A single aspartate, the only acidic residue in a patch of strands, loops and helix, marks this binding site on the sulfurtransferase TusA from Hyphomicrobiales. The binder is an antibody Fv, numbered sequentially along each chain. All structures and outcomes here are computational predictions, not measurements.

Target: MTDAPPVLDLSGLKCPLPVLRTRKALRGLEPGAQLTVLCTDPVSVIDIPHLVTQEGDRLVSQGRDEGVFRFTIEKGGA

Starting design: VH: QVQLVQSGGGVVQPGRSLKLSCLASGYTFTDYPMNWVKQRPGRGLEWIGRINPKYLVIHYNQDFKDRFTISRDKSKNTLYLQMNSLRPEDTAVYYCAREDNDGLDDWGQGTLVTVSS VL: DIQMTQSPSTLSASVGDRVTITCKASENIDDDVSWYQQKPGKAPKLLIYGASTLQTGVPSRFSGSGSGTDFTLTISSLQPDDFATYYCGQILLIPYTFGQGTKVEVK

Folding the sequences together gives this model.
């Protein structure tokens, strides 16, 4: 992979849309592929990591900058 | 009624700059992401980039990232595309488009940029 | 990046025909495809989003279907106003991408 992970920009969206959109995107990925998710709803700090665990995927990193939360997720093998 | 009124195009020489404008009305400007889309004569649609005008989250197609900058002025309900170091292949119609419901639901009328010596 | 491939590139049809245009995504995008109509000298117009949801004001002869990677736009009975170029696009993952277009012409 020569490029940064594709980005799902969910800024401005509120619960439950960030989780629903992230789940949808994750289920379309091949194992080992990565996805970066951007959120602004504070509930996402809890809900996105929880979703990642539910899907059997891996949270590679997370951070925040000026009210934007960033999650990098790697699709698991099963 | 949603309207996106574009301006700022024209004929310029290679290496010059232009700043395109897209004036939004009929809705709350900061509630919707905005996109720029390029269409070369006789060709398809090419996405340039996207801005969330509330949070200033900006993304670019890598082909344009070095020369094109997206910005906005919330007080004027206006989206901008700054195009630098223009090349003949930048000759195209440029559209601004509002994003909603997983689609680009409203488009400006397009701005023609012609880059020729 | 997700490539969107349309077929056919050009389609000749008569008023009253059933027209079918296909769009294939290089990766699973579930139902996150949108369809646009563009006439010469005009901006694109959103017809369908979410693969099958008709945008307000779009005639009911337009419909969309599909999920995953294979999507279809159908015009049930082509009208004179429907001769145009049609694009599929995905705005799920950045960078956003469009199909190359399908021109529907008078037979």

Binder residues are labelled VH or VL. The starting design, initially the current lead, meets target Asp9 with CDR-H2, the neighbouring strand residues with CDR-L3, and helical Arg21 and Lys24 with CDR-H3 and CDR-L1, respectively.

The first candidate is VH Tyr55Thr + VL Leu92Asn + VL Ile94Pro. VH Tyr55 rests on target Ser11, Gly12 and Thr40, VL Leu92 grazes target Val7 and Leu8, and VL Ile94 packs against Val7 with a backbone-to-backbone hydrogen bond. Predicted affinity decreases sharply. No reliable complex emerges. Proline lacks a backbone NH and could disrupt that pairing, but any of the replacements may be responsible.

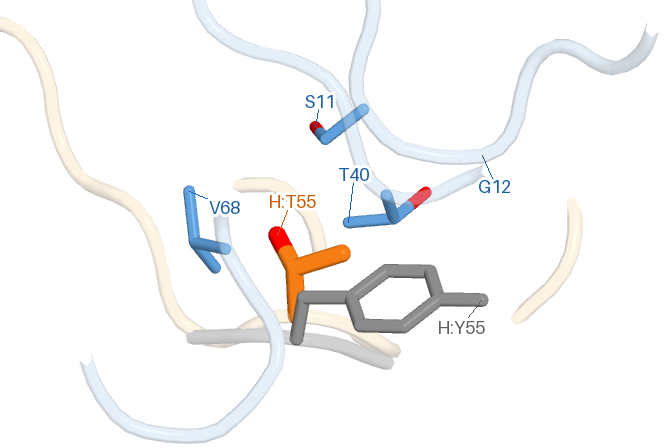
VH Tyr55Thr overlaid on the earlier pose near target Ser11, Gly12 and Thr40, with the old side chain gray, the new one orange and target residues blue. Each close-up shows one of several predicted models, with close polar atoms joined by dashes; the text counts only contacts that most of the models share.

VH Tyr55Val + VL Asp32Trp + VL Ile94Leu alters two of the same positions, along with an aspartate salt-bridged to target Lys24. It underperforms badly in silico. Its binding mode is unresolved, so the lost ring, lost charge and altered branching cannot be separated.

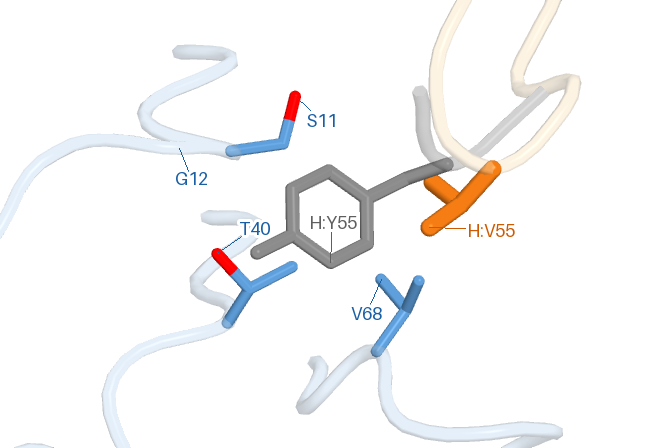
VH Tyr55Val overlaid on the earlier pose near target Ser11, Gly12 and Thr40.

VL Asp30Gln changes a CDR-L1 residue lying against target Lys24. Predicted affinity holds about steady, and the replacement is not kept. Glutamine touches target Lys24 and Gly28 and hydrogen-bonds to the Lys24 backbone, so added contacts need not bring a gain.

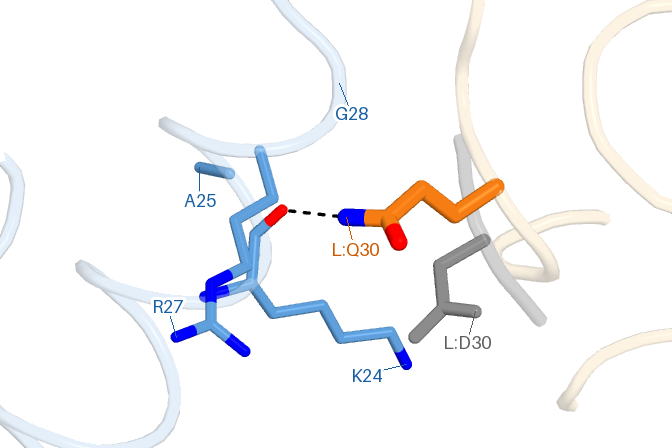
VL Asp30Gln beside target Lys24 and Gly28.

VL Ile94Phe replaces only the CDR-L3 residue paired with target Val7. The result is a large decrease in predicted affinity. No dependable pose is found, perhaps because the ring cannot fit while the two backbones stay together.

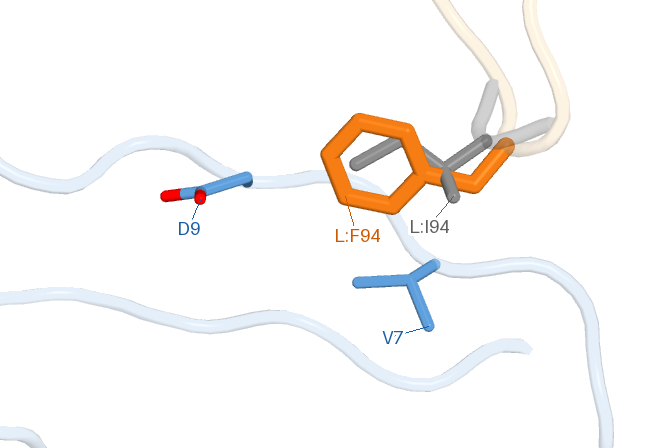
VL Ile94Phe overlaid on the earlier pose near target Val7 and Asp9.

VL Leu92Gly removes a side chain that only skims target Val7 and Leu8. This candidate outperforms in silico and becomes the current lead. Glycine makes equally faint contact, so the contacts do not explain the gain. It may let CDR-L3 settle more easily.

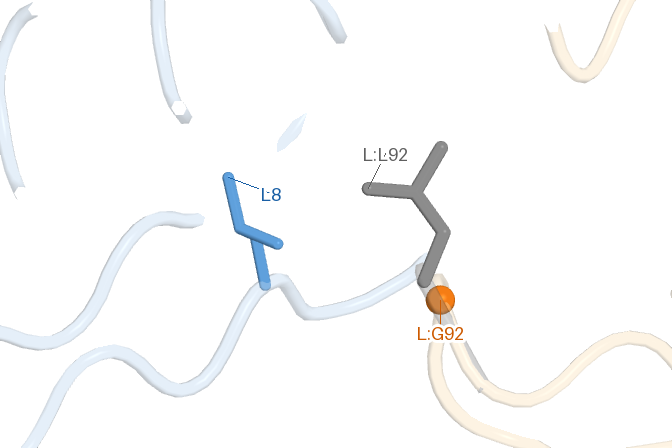
VL Leu92Gly near target Leu8.

VH Tyr55Lys puts a flexible, charged chain in place of the ring over target Ser11, Gly12 and Thr40. Predicted affinity decreases steeply. The antibody docks differently, with the lysine against target Gly56, suggesting that the ring helps hold the original orientation.

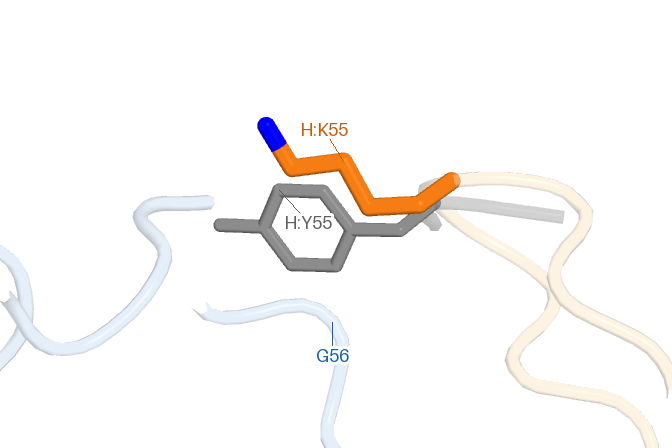
VH Tyr55Lys near target Gly56, with the earlier binder overlaid on the new pose.

VL Asn28Leu + VL Asp31Val + VL Asp32Tyr changes an asparagine touching target Gly28 and both aspartates salt-bridged to target Lys24. In silico, it underperforms the current lead. Leucine still meets Gly28, valine packs on Lys24, and tyrosine brushes target Arg21, Lys24 and Ala25. Losing both charge pairs is a likely cause, though neither loss is tested alone.

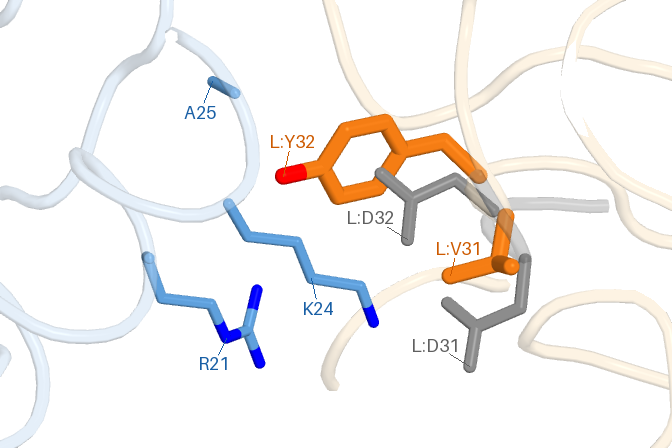
VL Asp31Val + VL Asp32Tyr near target Arg21, Lys24 and Ala25.

VH Asn52His replaces a CDR-H2 residue that hydrogen-bonds to target Ser11, including its backbone. Predicted affinity increases, and the replacement joins VL Leu92Gly in the current lead. Histidine packs against Ser11 without those bonds. Its flat ring may suit this loop better, since surface hydrogen bonds compete with water and often contribute little.

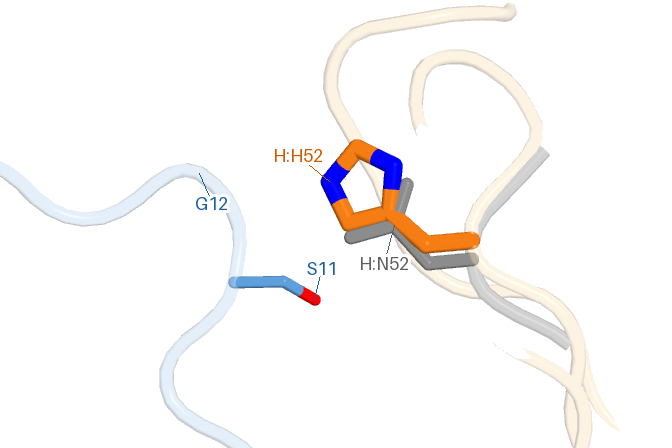
VH Asn52His beside target Ser11 and Gly12.

VH Arg50Tyr + VH Tyr55Trp + VL Asp30Pro changes the arginine salt-bridged to target Asp9, the ring by target Thr40 and a contact with target Lys24. It underperforms by a wide margin in silico. No trustworthy pose results. The missing salt bridge is one suspect, alongside tryptophan's bulk and proline's rigidity.

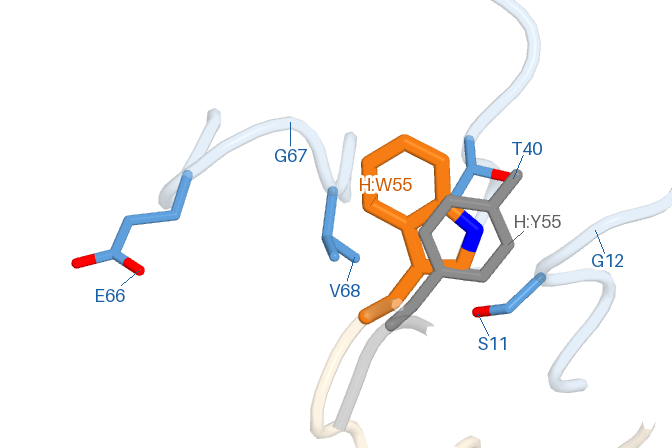
VH Tyr55Trp near target Ser11, Gly12, Thr40 and Val68.

In VH Tyr32Asp + VH Asn101His + VH Asp105Val, only the asparagine, in CDR-H3, starts with a steady contact, against target Arg21. Predicted affinity increases, and all three replacements enter the current lead. The histidine packs on target Leu10 and Leu13 and makes a backbone hydrogen bond with Arg21, while VH Tyr55 loses touch with target Ser11. Covering the leucines plausibly helps, but the other two replacements, still without steady contacts, could contribute indirectly.

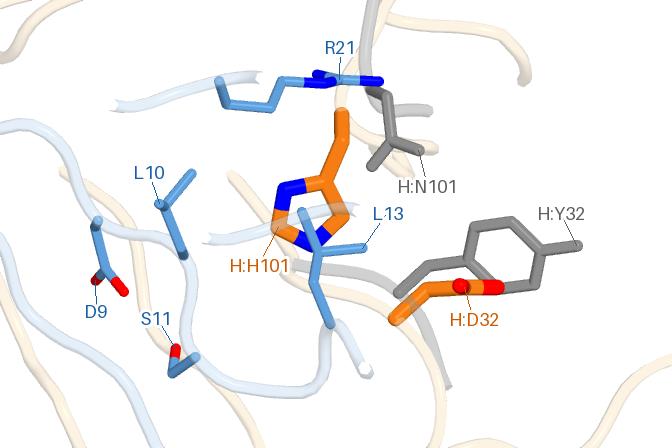
VH Asn101His + VH Tyr32Asp, with target Leu10, Leu13 and Arg21.

VL Leu93Trp enlarges a CDR-L3 side chain resting on target Pro6 and Leu8. A marked decrease in predicted affinity follows. Tryptophan reaches target Pro6, Val7, Ala25 and Leu35 but gives up Leu8, and VH His52 picks up target Gly12. The indole probably fits less well than leucine despite its wider reach.

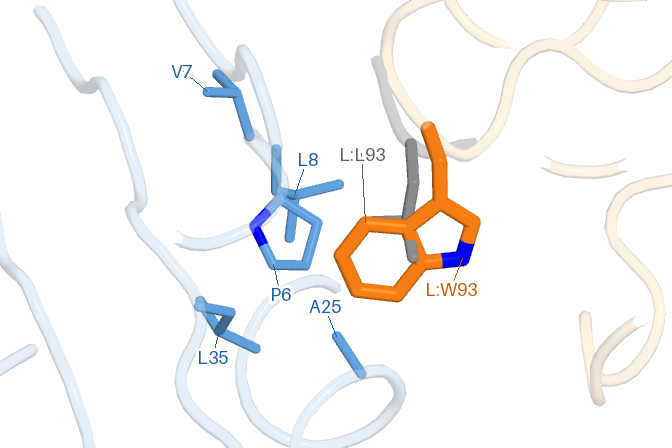
VL Leu93Trp among target Pro6, Val7, Leu8, Ala25 and Leu35.

VH His59Tyr + VH His101Leu + VL Asn28Gln changes a histidine hydrogen-bonded to target Asp9, the histidine on target Leu10, Leu13 and Arg21, and an asparagine now barely reaching target Gly28. The candidate greatly underperforms in silico. Tyrosine turns to target Val7 and Leu38, leucine keeps only Leu13, glutamine packs on Gly28, and VH Tyr55 regains target Ser11. The lost hydrogen bonds may matter, but no single replacement can be blamed.

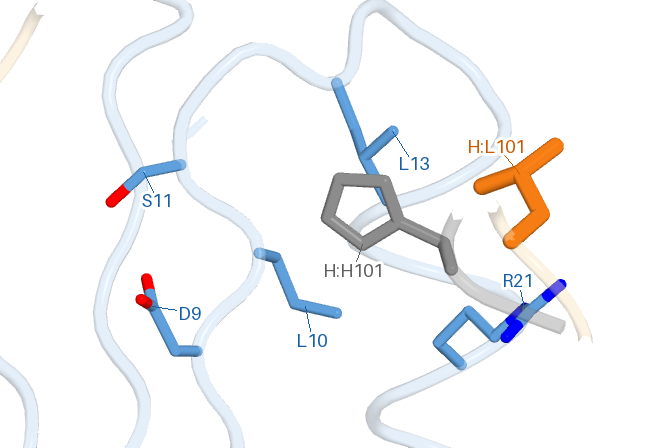
VH His101Leu near target Leu10, Leu13 and Arg21.

VL Ile94Arg brings a long, charged side chain to the position paired with target Val7. Predicted affinity decreases drastically. As with phenylalanine, there is no settled pose, which suggests a need for isoleucine's compact, nonpolar shape.

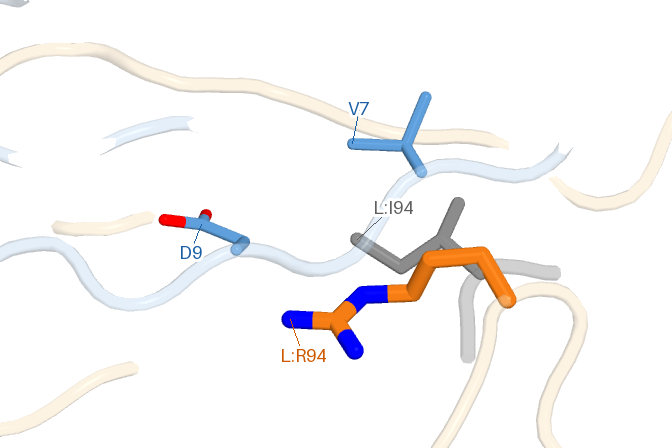
VL Ile94Arg overlaid on the earlier pose near target Val7 and Asp9.

VH Val57Gln replaces a CDR-H2 valine packed against target Val68. In silico, this heavily underperforms the current lead. Glutamine still touches Val68, while VH Tyr55 regains target Ser11 and VH His101 loses target Leu10. A longer, polar side chain probably makes a poor partner for this hydrophobic spot.

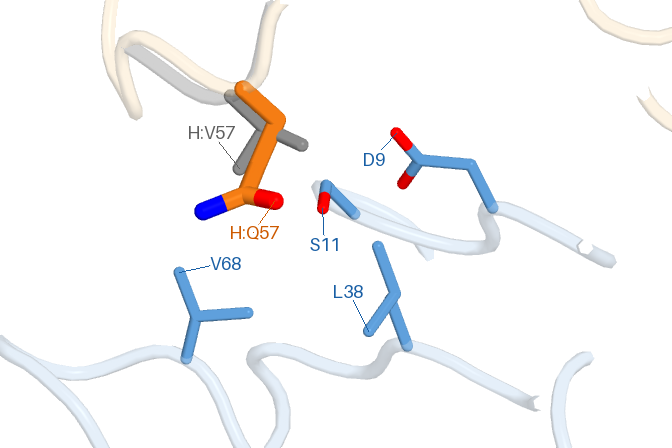
VH Val57Gln near target Leu38 and Val68.

VH Tyr55Phe removes the hydroxyl from the ring, which now rests only on target Thr40. Predicted affinity is essentially unchanged, and tyrosine stays. Phenylalanine covers target Gly12 and Thr40, while VH His101 slips off target Leu10. The ring seems to matter more than its hydroxyl.

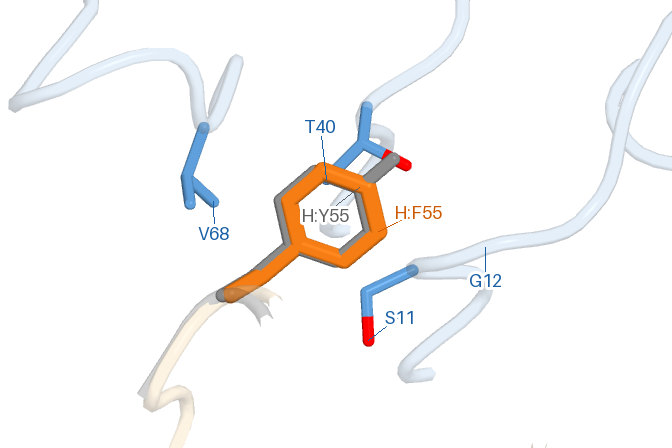
VH Tyr55Phe beside target Gly12 and Thr40.

VL Asp30Ser shortens and neutralizes a side chain against target Lys24. It performs on a par with the current lead in silico and is not adopted. Serine keeps the contact, VL Asn28 packs on target Gly28, and VH His101 loses target Leu10. As with glutamine, the charge here appears dispensable.

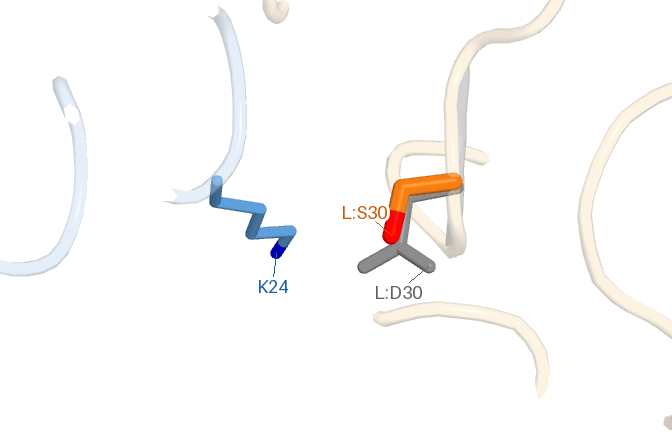
VL Asp30Ser beside target Lys24.

The best design carries VH Tyr32Asp + VH Asn52His + VH Asn101His + VH Asp105Val + VL Leu92Gly. It far outperforms the starting design in silico, with a confidently modelled interface.

Final design: VH: QVQLVQSGGGVVQPGRSLKLSCLASGYTFTDDPMNWVKQRPGRGLEWIGRIHPKYLVIHYNQDFKDRFTISRDKSKNTLYLQMNSLRPEDTAVYYCAREDHDGLVDWGQGTLVTVSS VL: DIQMTQSPSTLSASVGDRVTITCKASENIDDDVSWYQQKPGKAPKLLIYGASTLQTGVPSRFSGSGSGTDFTLTISSLQPDDFATYYCGQIGLIPYTFGQGTKVEVK

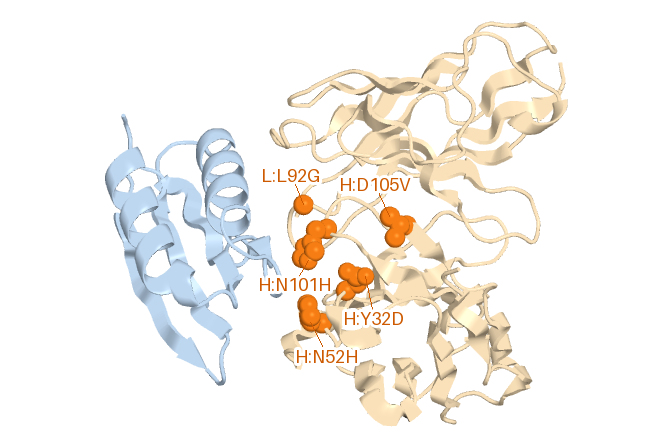
The final complex, with the target pale blue, the binder pale orange and side chains that differ from the start as orange spheres.

Against this target, the predictions favor snug hydrophobic contacts along the strands: VL Ile94 paired with target Val7, VL Leu93 on target Pro6 and Leu8, and VH Val57 on target Val68. They prefer glycine to leucine at VL 92. Rings suit the target's loops, with VH His52 on Ser11, tyrosine or phenylalanine at VH 55 on Thr40, and probably VH His101 on Leu10 and Leu13.

The best design also keeps complementary partners for the target's charges, though none is tested alone: VH Arg50 and VH His59 at Asp9, VH Asp102 at Arg21, and VL Asp31 and VL Asp32 at Lys24. VL 30 tolerates glutamine or serine. The predictions argue against bulkier side chains at VL 93 and VL 94, lysine at VH 55, glutamine at VH 57, and trading salt bridges for hydrophobic contact.